# Designing a minibinder for a Thermaceae phosphoglycerate mutase

A tryptophan sits beside a phenylalanine on a strand of the target, 2,3-bisphosphoglycerate-dependent phosphoglycerate mutase from Thermaceae. A 63-residue minibinder lies across this strand and the neighbouring helices. All structures and effects on binding here are computed, not measured.

Target: MPADPVQIWWIRHGESDSNAGARTASAAAPVLTERGWQQARALLQAVDRAPDLVVTSPFIRTQQSAQPLLQRFPGVRKEEWPIQEFTELSFANRNHTSGLERLPLLEEYWSRLDPDYLDGEGAETFRNLMARVEETVGRMRRLEGFTLLFGHGLFMRALLWWLLAQPERIDGAAMRRYALFHEALWIPNAAIVRMQLVEGRLFWSSPDVSHLAQIPPAPVNDAEA

Starting binder: MKLFDFDSEEEFQYSASILSALLEGEAETEEEARELFEKLLENTGTELPPEAFEYVVKKKFYD

Structure prediction before any mutation:
Amino acid sequence: MPADPVQIWWIRHGESDSNAGARTASAAAPVLTERGWQQARALLQAVDRAPDLVVTSPFIRTQQSAQPLLQRFPGVRKEEWPIQEFTELSFANRNHTSGLERLPLLEEYWSRLDPDYLDGEGAETFRNLMARVEETVGRMRRLEGFTLLFGHGLFMRALLWWLLAQPERIDGAAMRRYALFHEALWIPNAAIVRMQLVEGRLFWSSPDVSHLAQIPPAPVNDAEA
Amino acid sequence: MKLFDFDSEEEFQYSASILSALLEGEAETEEEARELFEKLLENTGTELPPEAFEYVVKKKFYD
């Protein structure tokens, strides 16, 4: 009998206060809003059996998003992977800014097309983002059974882009191609992207938001984070 | 083995969106786009519908 495909479900964390426009002290600081908690609880409608593994990032908002499922399935194995959001900008000299206030700086960052540019303390280079993506795909290929990965919007799109585009070099042209890709695609808070791993190959679905049908959509201009 | 069901209009439009976003930066000619799609199917194992690819190619290179 052939084995069932390995199931890997990527879940973008629920709405955070930064997504809702609040100022934040650092890339890691945002926490779920009340709406984000409603989204996290709604995941119980989509996940109807115990996963074998739940993975979160080091950022609290992914850990909070996993909490209703961890309470529903006590004893499930947990891990923390370096799948946190891409941190383009240092917060050392601009703590307590909103996503809207950071937009001009982000536009400047991406216009450099320099994969080795480091904005300062706490930021990371684009090359480091791609290295984390590659390591994450490697870990995913070794998974068995049913795993939930609680991640972040830019990181998840970077992983999809890397799998599809298979860039030979991480240079400025690659950055521009990724920027075009991620601007064209959106993964809503608490959306589920279901992947199957079959004989070393990854297959994936569109983002599923059906479990969120009873939760009103966010106001326009939802921030990345 | 059965992957995801891509028969719905929603999955078709999402597949087209992914392919359009990918081709924006990855292919300047129809030939490059077709080579990319062949490599994508061979390497990633995705079941992106060929009709979504043909739709995107038509829009990008013939419209």

Residues numbered above 160 belong to the target, and the others named belong to the binder. Each variant is made from the best design so far and compared with it.

## 1. E26D

Q: Is E26D expected to keep, gain or lose binding?

A: It is likely to lose binding. Glu26, in the binder's first helix, hydrogen-bonds to the target's Trp161, touches Ala165 and forms a salt bridge with Arg177. Aspartate has less reach, but the variant cannot be placed reliably, leaving the cause uncertain.

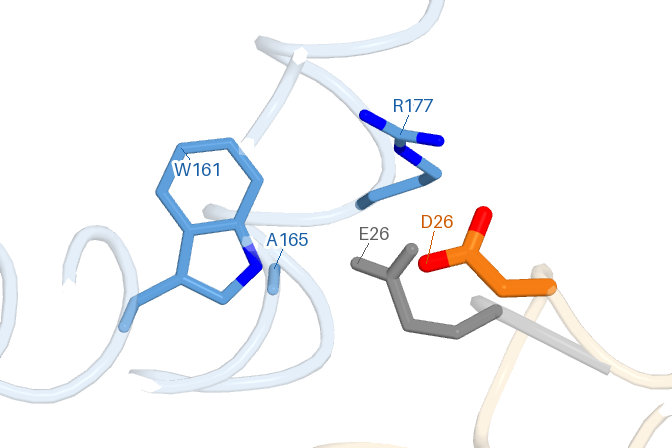
E26D overlaid on the earlier pose, with the old side chain gray, the new one orange, and target residues Trp161, Ala165 and Arg177 blue. Each close-up shows one of several predicted models, with close polar atoms joined by dashes; some don't hold up in repeat predictions, and the text doesn't count them.

## 2. G25A+E26D+T44A

Q: Is binding lost with G25A+E26D+T44A?

A: No, it is predicted to be preserved. Asp26 keeps the Arg177 salt bridge without the Trp161 hydrogen bond. Ala25 rests against Arg177, which glycine only grazed, while loop residue 44 remains marginal. Gains and losses may cancel, and the swaps are dropped.

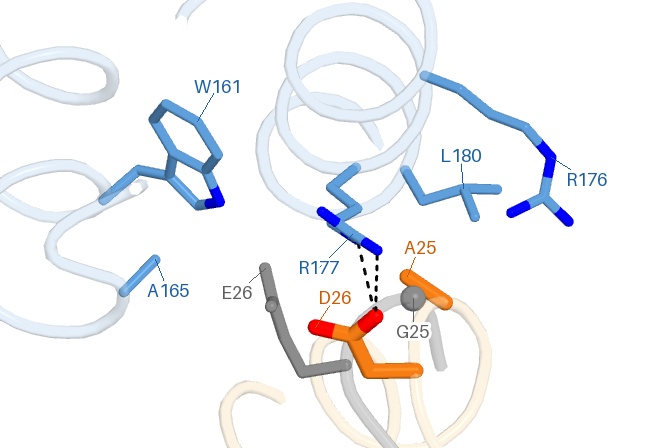
E26D and G25A near Trp161, Arg177 and Leu180.

## 3. K2H+L3W+I18N+L41Y

Q: Is K2H+L3W+I18N+L41Y worth synthesizing for tighter binding?

A: No, it is predicted to bind worse, and its pose is uncertain. Leu3 lay against the target's Phe203 and Ile18 against Leu185. Polar asparagine may suit that greasy spot poorly, though any of the swaps could be responsible.

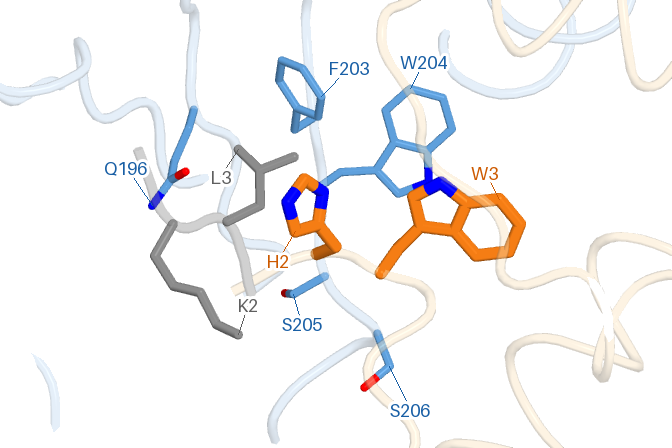
L3W and K2H overlaid on the earlier pose, near Gln196 and Phe203.

## 4. L22F+G25A+E47F

Q: Should L22F+G25A+E47F keep, gain or lose binding?

A: A large gain is predicted, making this the best design so far. Leu22 touched Leu164 and Ala165; phenylalanine also reaches Trp161 and Phe181, plausibly filling a hydrophobic patch better. Ala25 meets Arg177, although Glu26 loses its Trp161 hydrogen bond. Residue 47 leaves Phe203 without finding a steady partner. No swap can be credited alone.

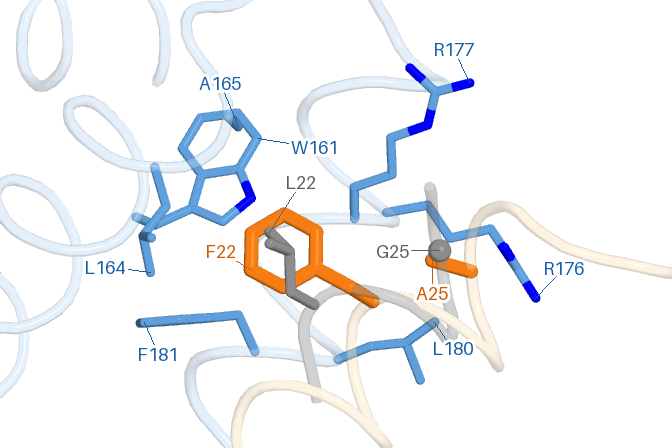
L22F and G25A among Trp161, Leu164, Arg177 and Phe181.

## 5. P49T

Q: Does P49T cost binding?

A: No, binding is predicted to improve, and the swap is kept. Neither residue at this loop position makes steady target contact. Elsewhere, Ser17 gains a hydrogen bond to the Ala184 backbone, Ala21 meets Leu180 and Thr44 meets Leu163, while some other hydrogen bonds go. Removing a rigid proline may let the binder settle differently.

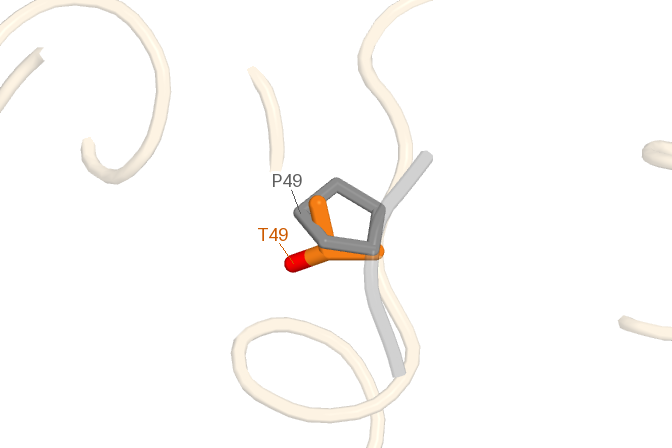
P49T, with no target residue close enough to draw.

## 6. F4L+E11D+A21G+E42L

Q: Would F4L+E11D+A21G+E42L be worth making?

A: No, it is expected to bind far worse. Phe4 spreads over the target's strands, from Arg194 to Gln196 and Phe203 to Ser205. Leucine gives up Met195 and Ser205, and neighbouring Leu3 loses its side-chain contacts. Gly21 loosens the contact with Leu180 and may destabilize the helix. Positions 11 and 42 interact much as before.

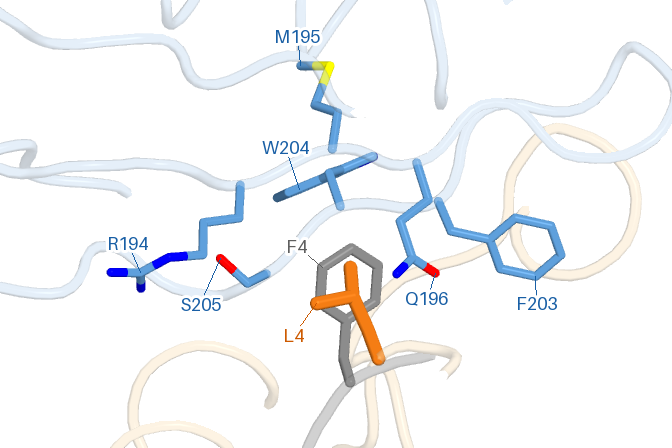
F4L against Arg194, Met195, Gln196, Phe203, Trp204 and Ser205.

## 7. E42S

Q: What is E42S expected to do to binding?

A: Binding is likely to stay level, so the swap is not kept. Glu42, in the second helix, only brushes Arg201. Ser42 hydrogen-bonds to it through the binder's backbone, which needs no particular side chain, while Asn43 loses its packing with Leu164.

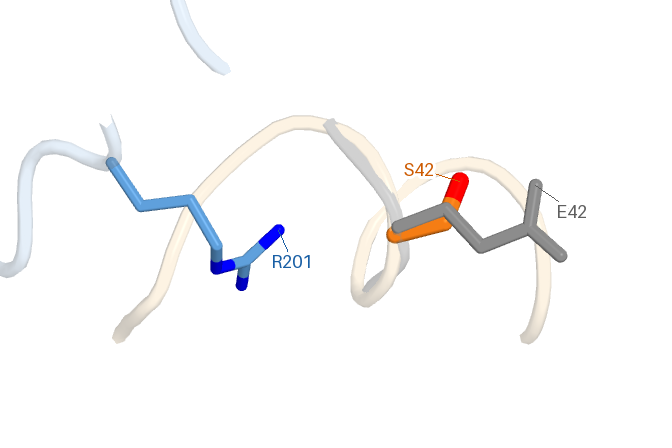
E42S beside Arg201.

## 8. M1R+F4M+I18K+K39M

Q: Is binding lost with M1R+F4M+I18K+K39M?

A: Yes, a steep decline is predicted, with no dependable pose. Residues 1 and 39 had little contact to lose. The likelier causes are removing the Phe4 ring and putting a charge where Ile18 met Phe181 and Leu185.

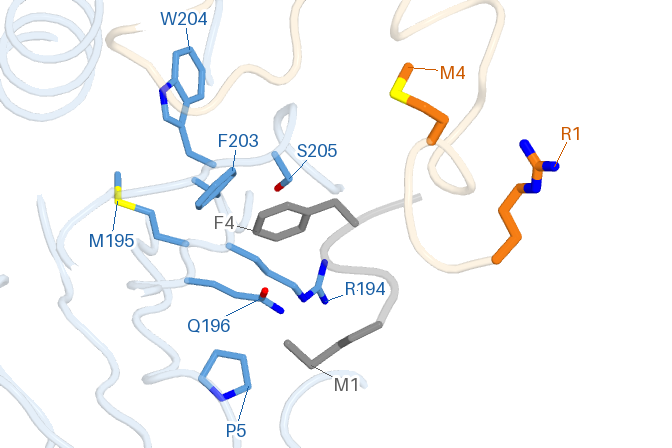
F4M and M1R overlaid on the earlier pose, near Met195, Phe203 and Trp204.

## 9. E26D

Q: Is E26D worth synthesizing in the current background?

A: Probably not; predicted binding is unchanged. Aspartate keeps the Arg177 salt bridge, though the Glu11–Ser206 and Ala25–Arg177 contacts lapse. The swap hurt the starting design, so its effect seems to depend on the surrounding residues.

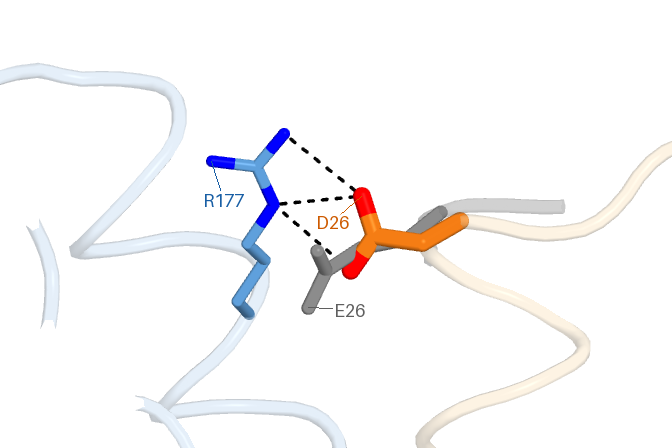
E26D beside Arg177.

## 10. F6T+E10I+E11D+E42S

Q: Is F6T+E10I+E11D+E42S expected to keep, gain or lose binding?

A: It is likely to gain, and it becomes the best design so far. Thr6 and Ile10 only skim the target around Ser206, and Asp11 keeps the hydrogen bond to it. Ser42 bonds to Arg201 as it did alone, without benefit then. Tyr14 gains a hydrogen bond to the Trp186 backbone, which may help, but no swap is singled out.

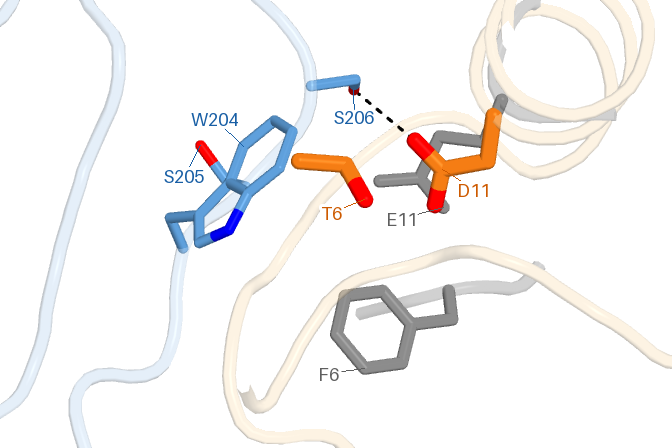
E11D and F6T near Trp204, Ser205 and Ser206.

## 11. F4M+F47V+L48V

Q: Does binding suffer with F4M+F47V+L48V?

A: Yes, it is predicted to fall sharply. Met4 loses Arg194. Phe47 by now lies along Trp204, Ser205 and Ser206, whereas valine reaches only Trp204. Val48 loses leucine's contact with Leu164, and the backbone hydrogen bond between Gly45 and Trp204 disappears. The smaller side chains probably leave this surface underfilled.

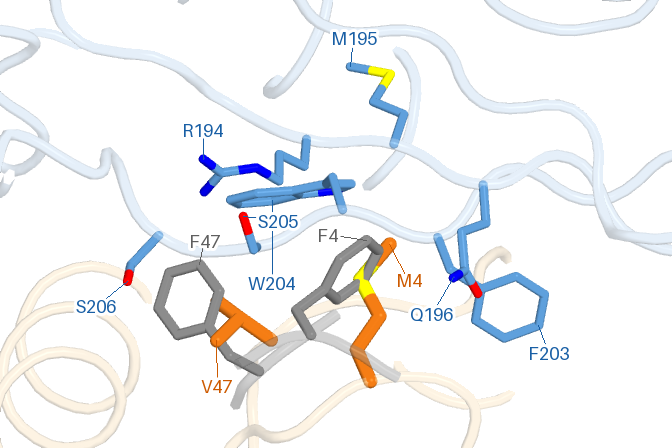
F4M and F47V near Arg194, Phe203, Trp204 and Ser206.

## 12. I18K+A21R+L41M+T44V

Q: Is I18K+A21R+L41M+T44V worth making for tighter binding?

A: No, predicted binding is much weaker and the placement unreliable. Long, charged side chains replace residues that faced Leu180, Phe181 and Leu185. Valine also lacks the hydroxyl with which Thr44 can bond to the Leu202 backbone. Either change could matter.

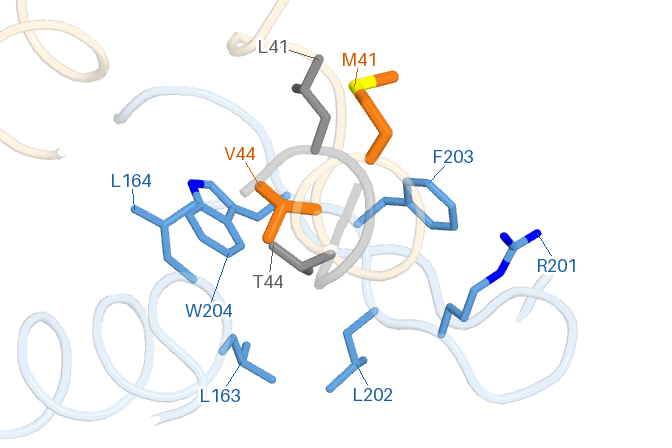
T44V and L41M overlaid on the earlier pose, near Leu163, Leu164, Arg201 and Leu202.

## 13. E26D

Q: Should E26D keep, gain or lose binding in this design?

A: It is likely to keep it, and Glu26 stays. Here glutamate touches Arg177 without a salt bridge, and aspartate restores one. That brings no clear benefit, perhaps because water competes for such charge pairs.

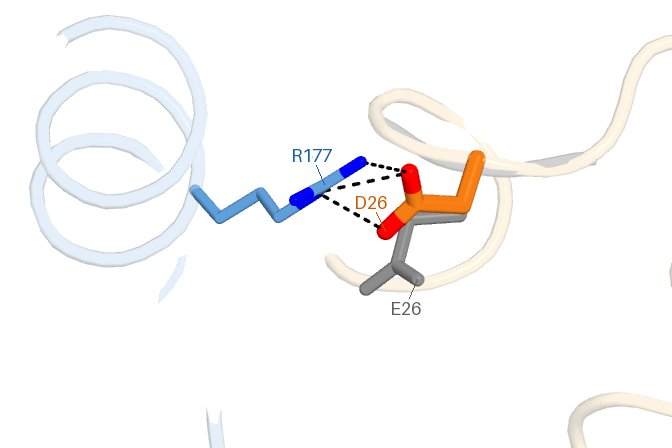
E26D next to Arg177.

## 14. A25S

Q: Is binding lost with A25S?

A: No, it is expected to hold, and the swap is set aside. Alanine rests on Arg177, while serine only brushes Arg176, Arg177 and Leu180. The alanine contact seems to contribute little.

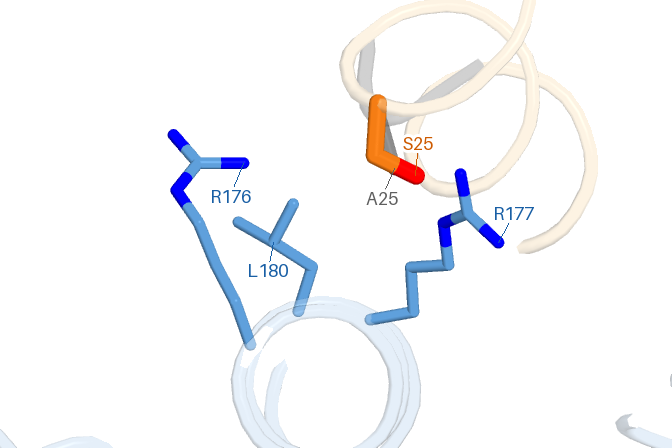
A25S near Arg176, Arg177 and Leu180.

## 15. S17N+A25G+T46S

Q: Is S17N+A25G+T46S worth synthesizing?

A: Probably not; computed binding is about the same. Asn17 touches Ala184 without serine's hydrogen bond, Gly25 trades packing for a backbone hydrogen bond to Arg177, and Ser46 meets Trp204 as threonine did. These positions appear tolerant of modest changes.

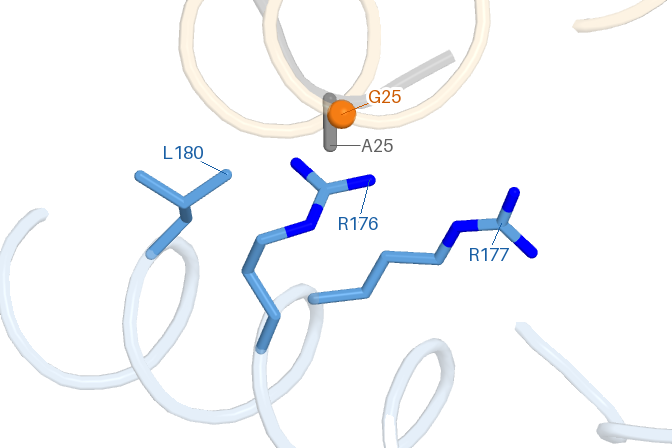
A25G near Arg176, Arg177 and Leu180.

## 16. L3M+F4E+Y14W+I18F

Q: What should L3M+F4E+Y14W+I18F do to binding?

A: A large loss is predicted, and no trustworthy pose emerges. Glu4 puts a charge where a ring covered the strands. Trp14 lacks the tyrosine hydroxyl that can bond to the Trp186 backbone, and Phe18 may crowd Phe181 and Leu185. The blame cannot be divided.

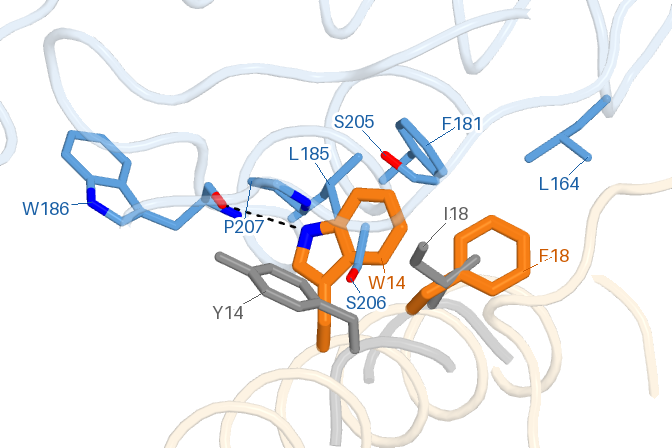
Y14W and I18F overlaid on the earlier pose, near Phe181, Leu185, Trp186 and Pro207.

## 17. A21L

Q: Does A21L cost binding?

A: Yes, predicted binding declines. Leucine keeps alanine's contact with Leu180 and adds Ala184, but Ser17 loses its packing with Ala184 and Glu24 with Leu180. The extra bulk probably holds the binder's helix away from the target's.

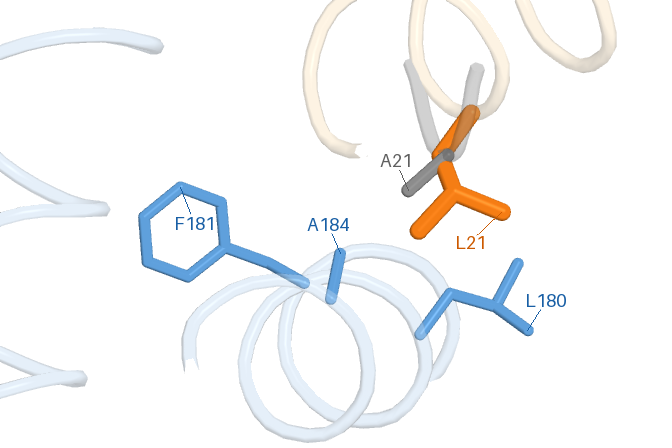
A21L near Leu180, Phe181 and Ala184.

## 18. S17A

Q: Would S17A be worth making for tighter binding?

A: Probably not; predicted binding looks unchanged. Alanine still touches Ala184 but cannot hydrogen-bond to its backbone. As with asparagine, that bond appears dispensable.

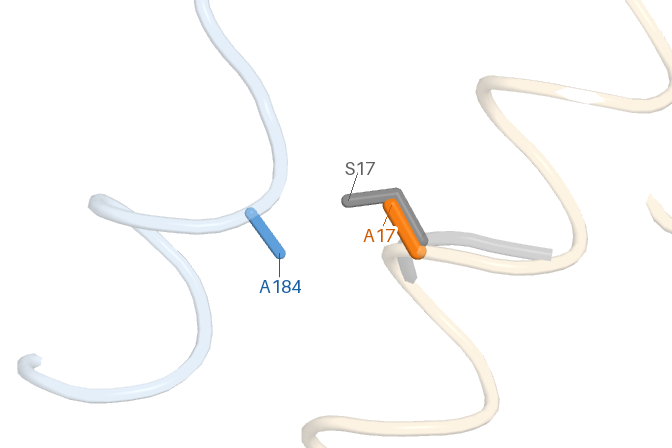
S17A beside Ala184.

## The final design

Variant 10 is the best overall and is predicted to bind far better than the start, with a confidently modelled interface. It carries F6T+E10I+E11D+L22F+G25A+E42S+E47F+P49T.

Final binder: MKLFDTDSEIDFQYSASILSAFLEAEAETEEEARELFEKLLSNTGTFLTPEAFEYVVKKKFYD

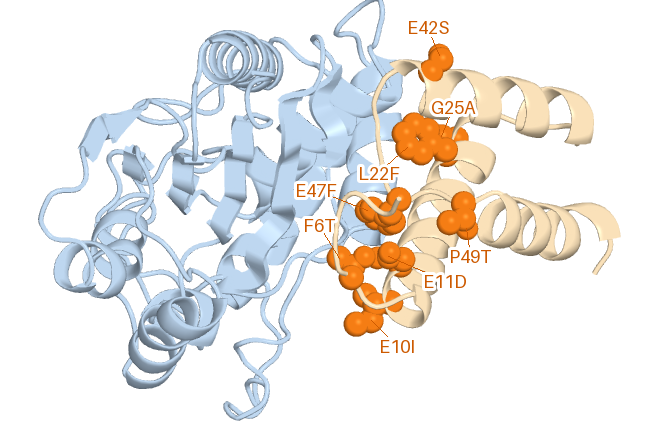
The final complex, with the target pale blue, the binder pale orange and the changed side chains as orange spheres.

## What this target wants

The predictions favor hydrophobic coverage of two surfaces. On the target's strand side, the binder's Phe4 and Phe47 lie against Trp204 and its neighbours. On the helical side, Ile18 and Phe22 cover Leu164, Phe181 and Leu185, with Leu48 also meeting Leu164. Tyr14, Thr44 and Gly45 add hydrogen bonds to the target's backbone. Evidence for these positions comes from contacts and combined swaps, so their individual shares are uncertain.

Single swaps favor alanine over leucine at 21 and threonine over proline at 49. Positions 17, 25 and 42 tolerate the small or polar replacements tried, and either acid serves at 26 in the improved designs. The predictions argue against shrinking the hydrophobic residues at 4, 47 and 48, placing charges at 4, 18 or 21, and adding bulk where the helices meet closely.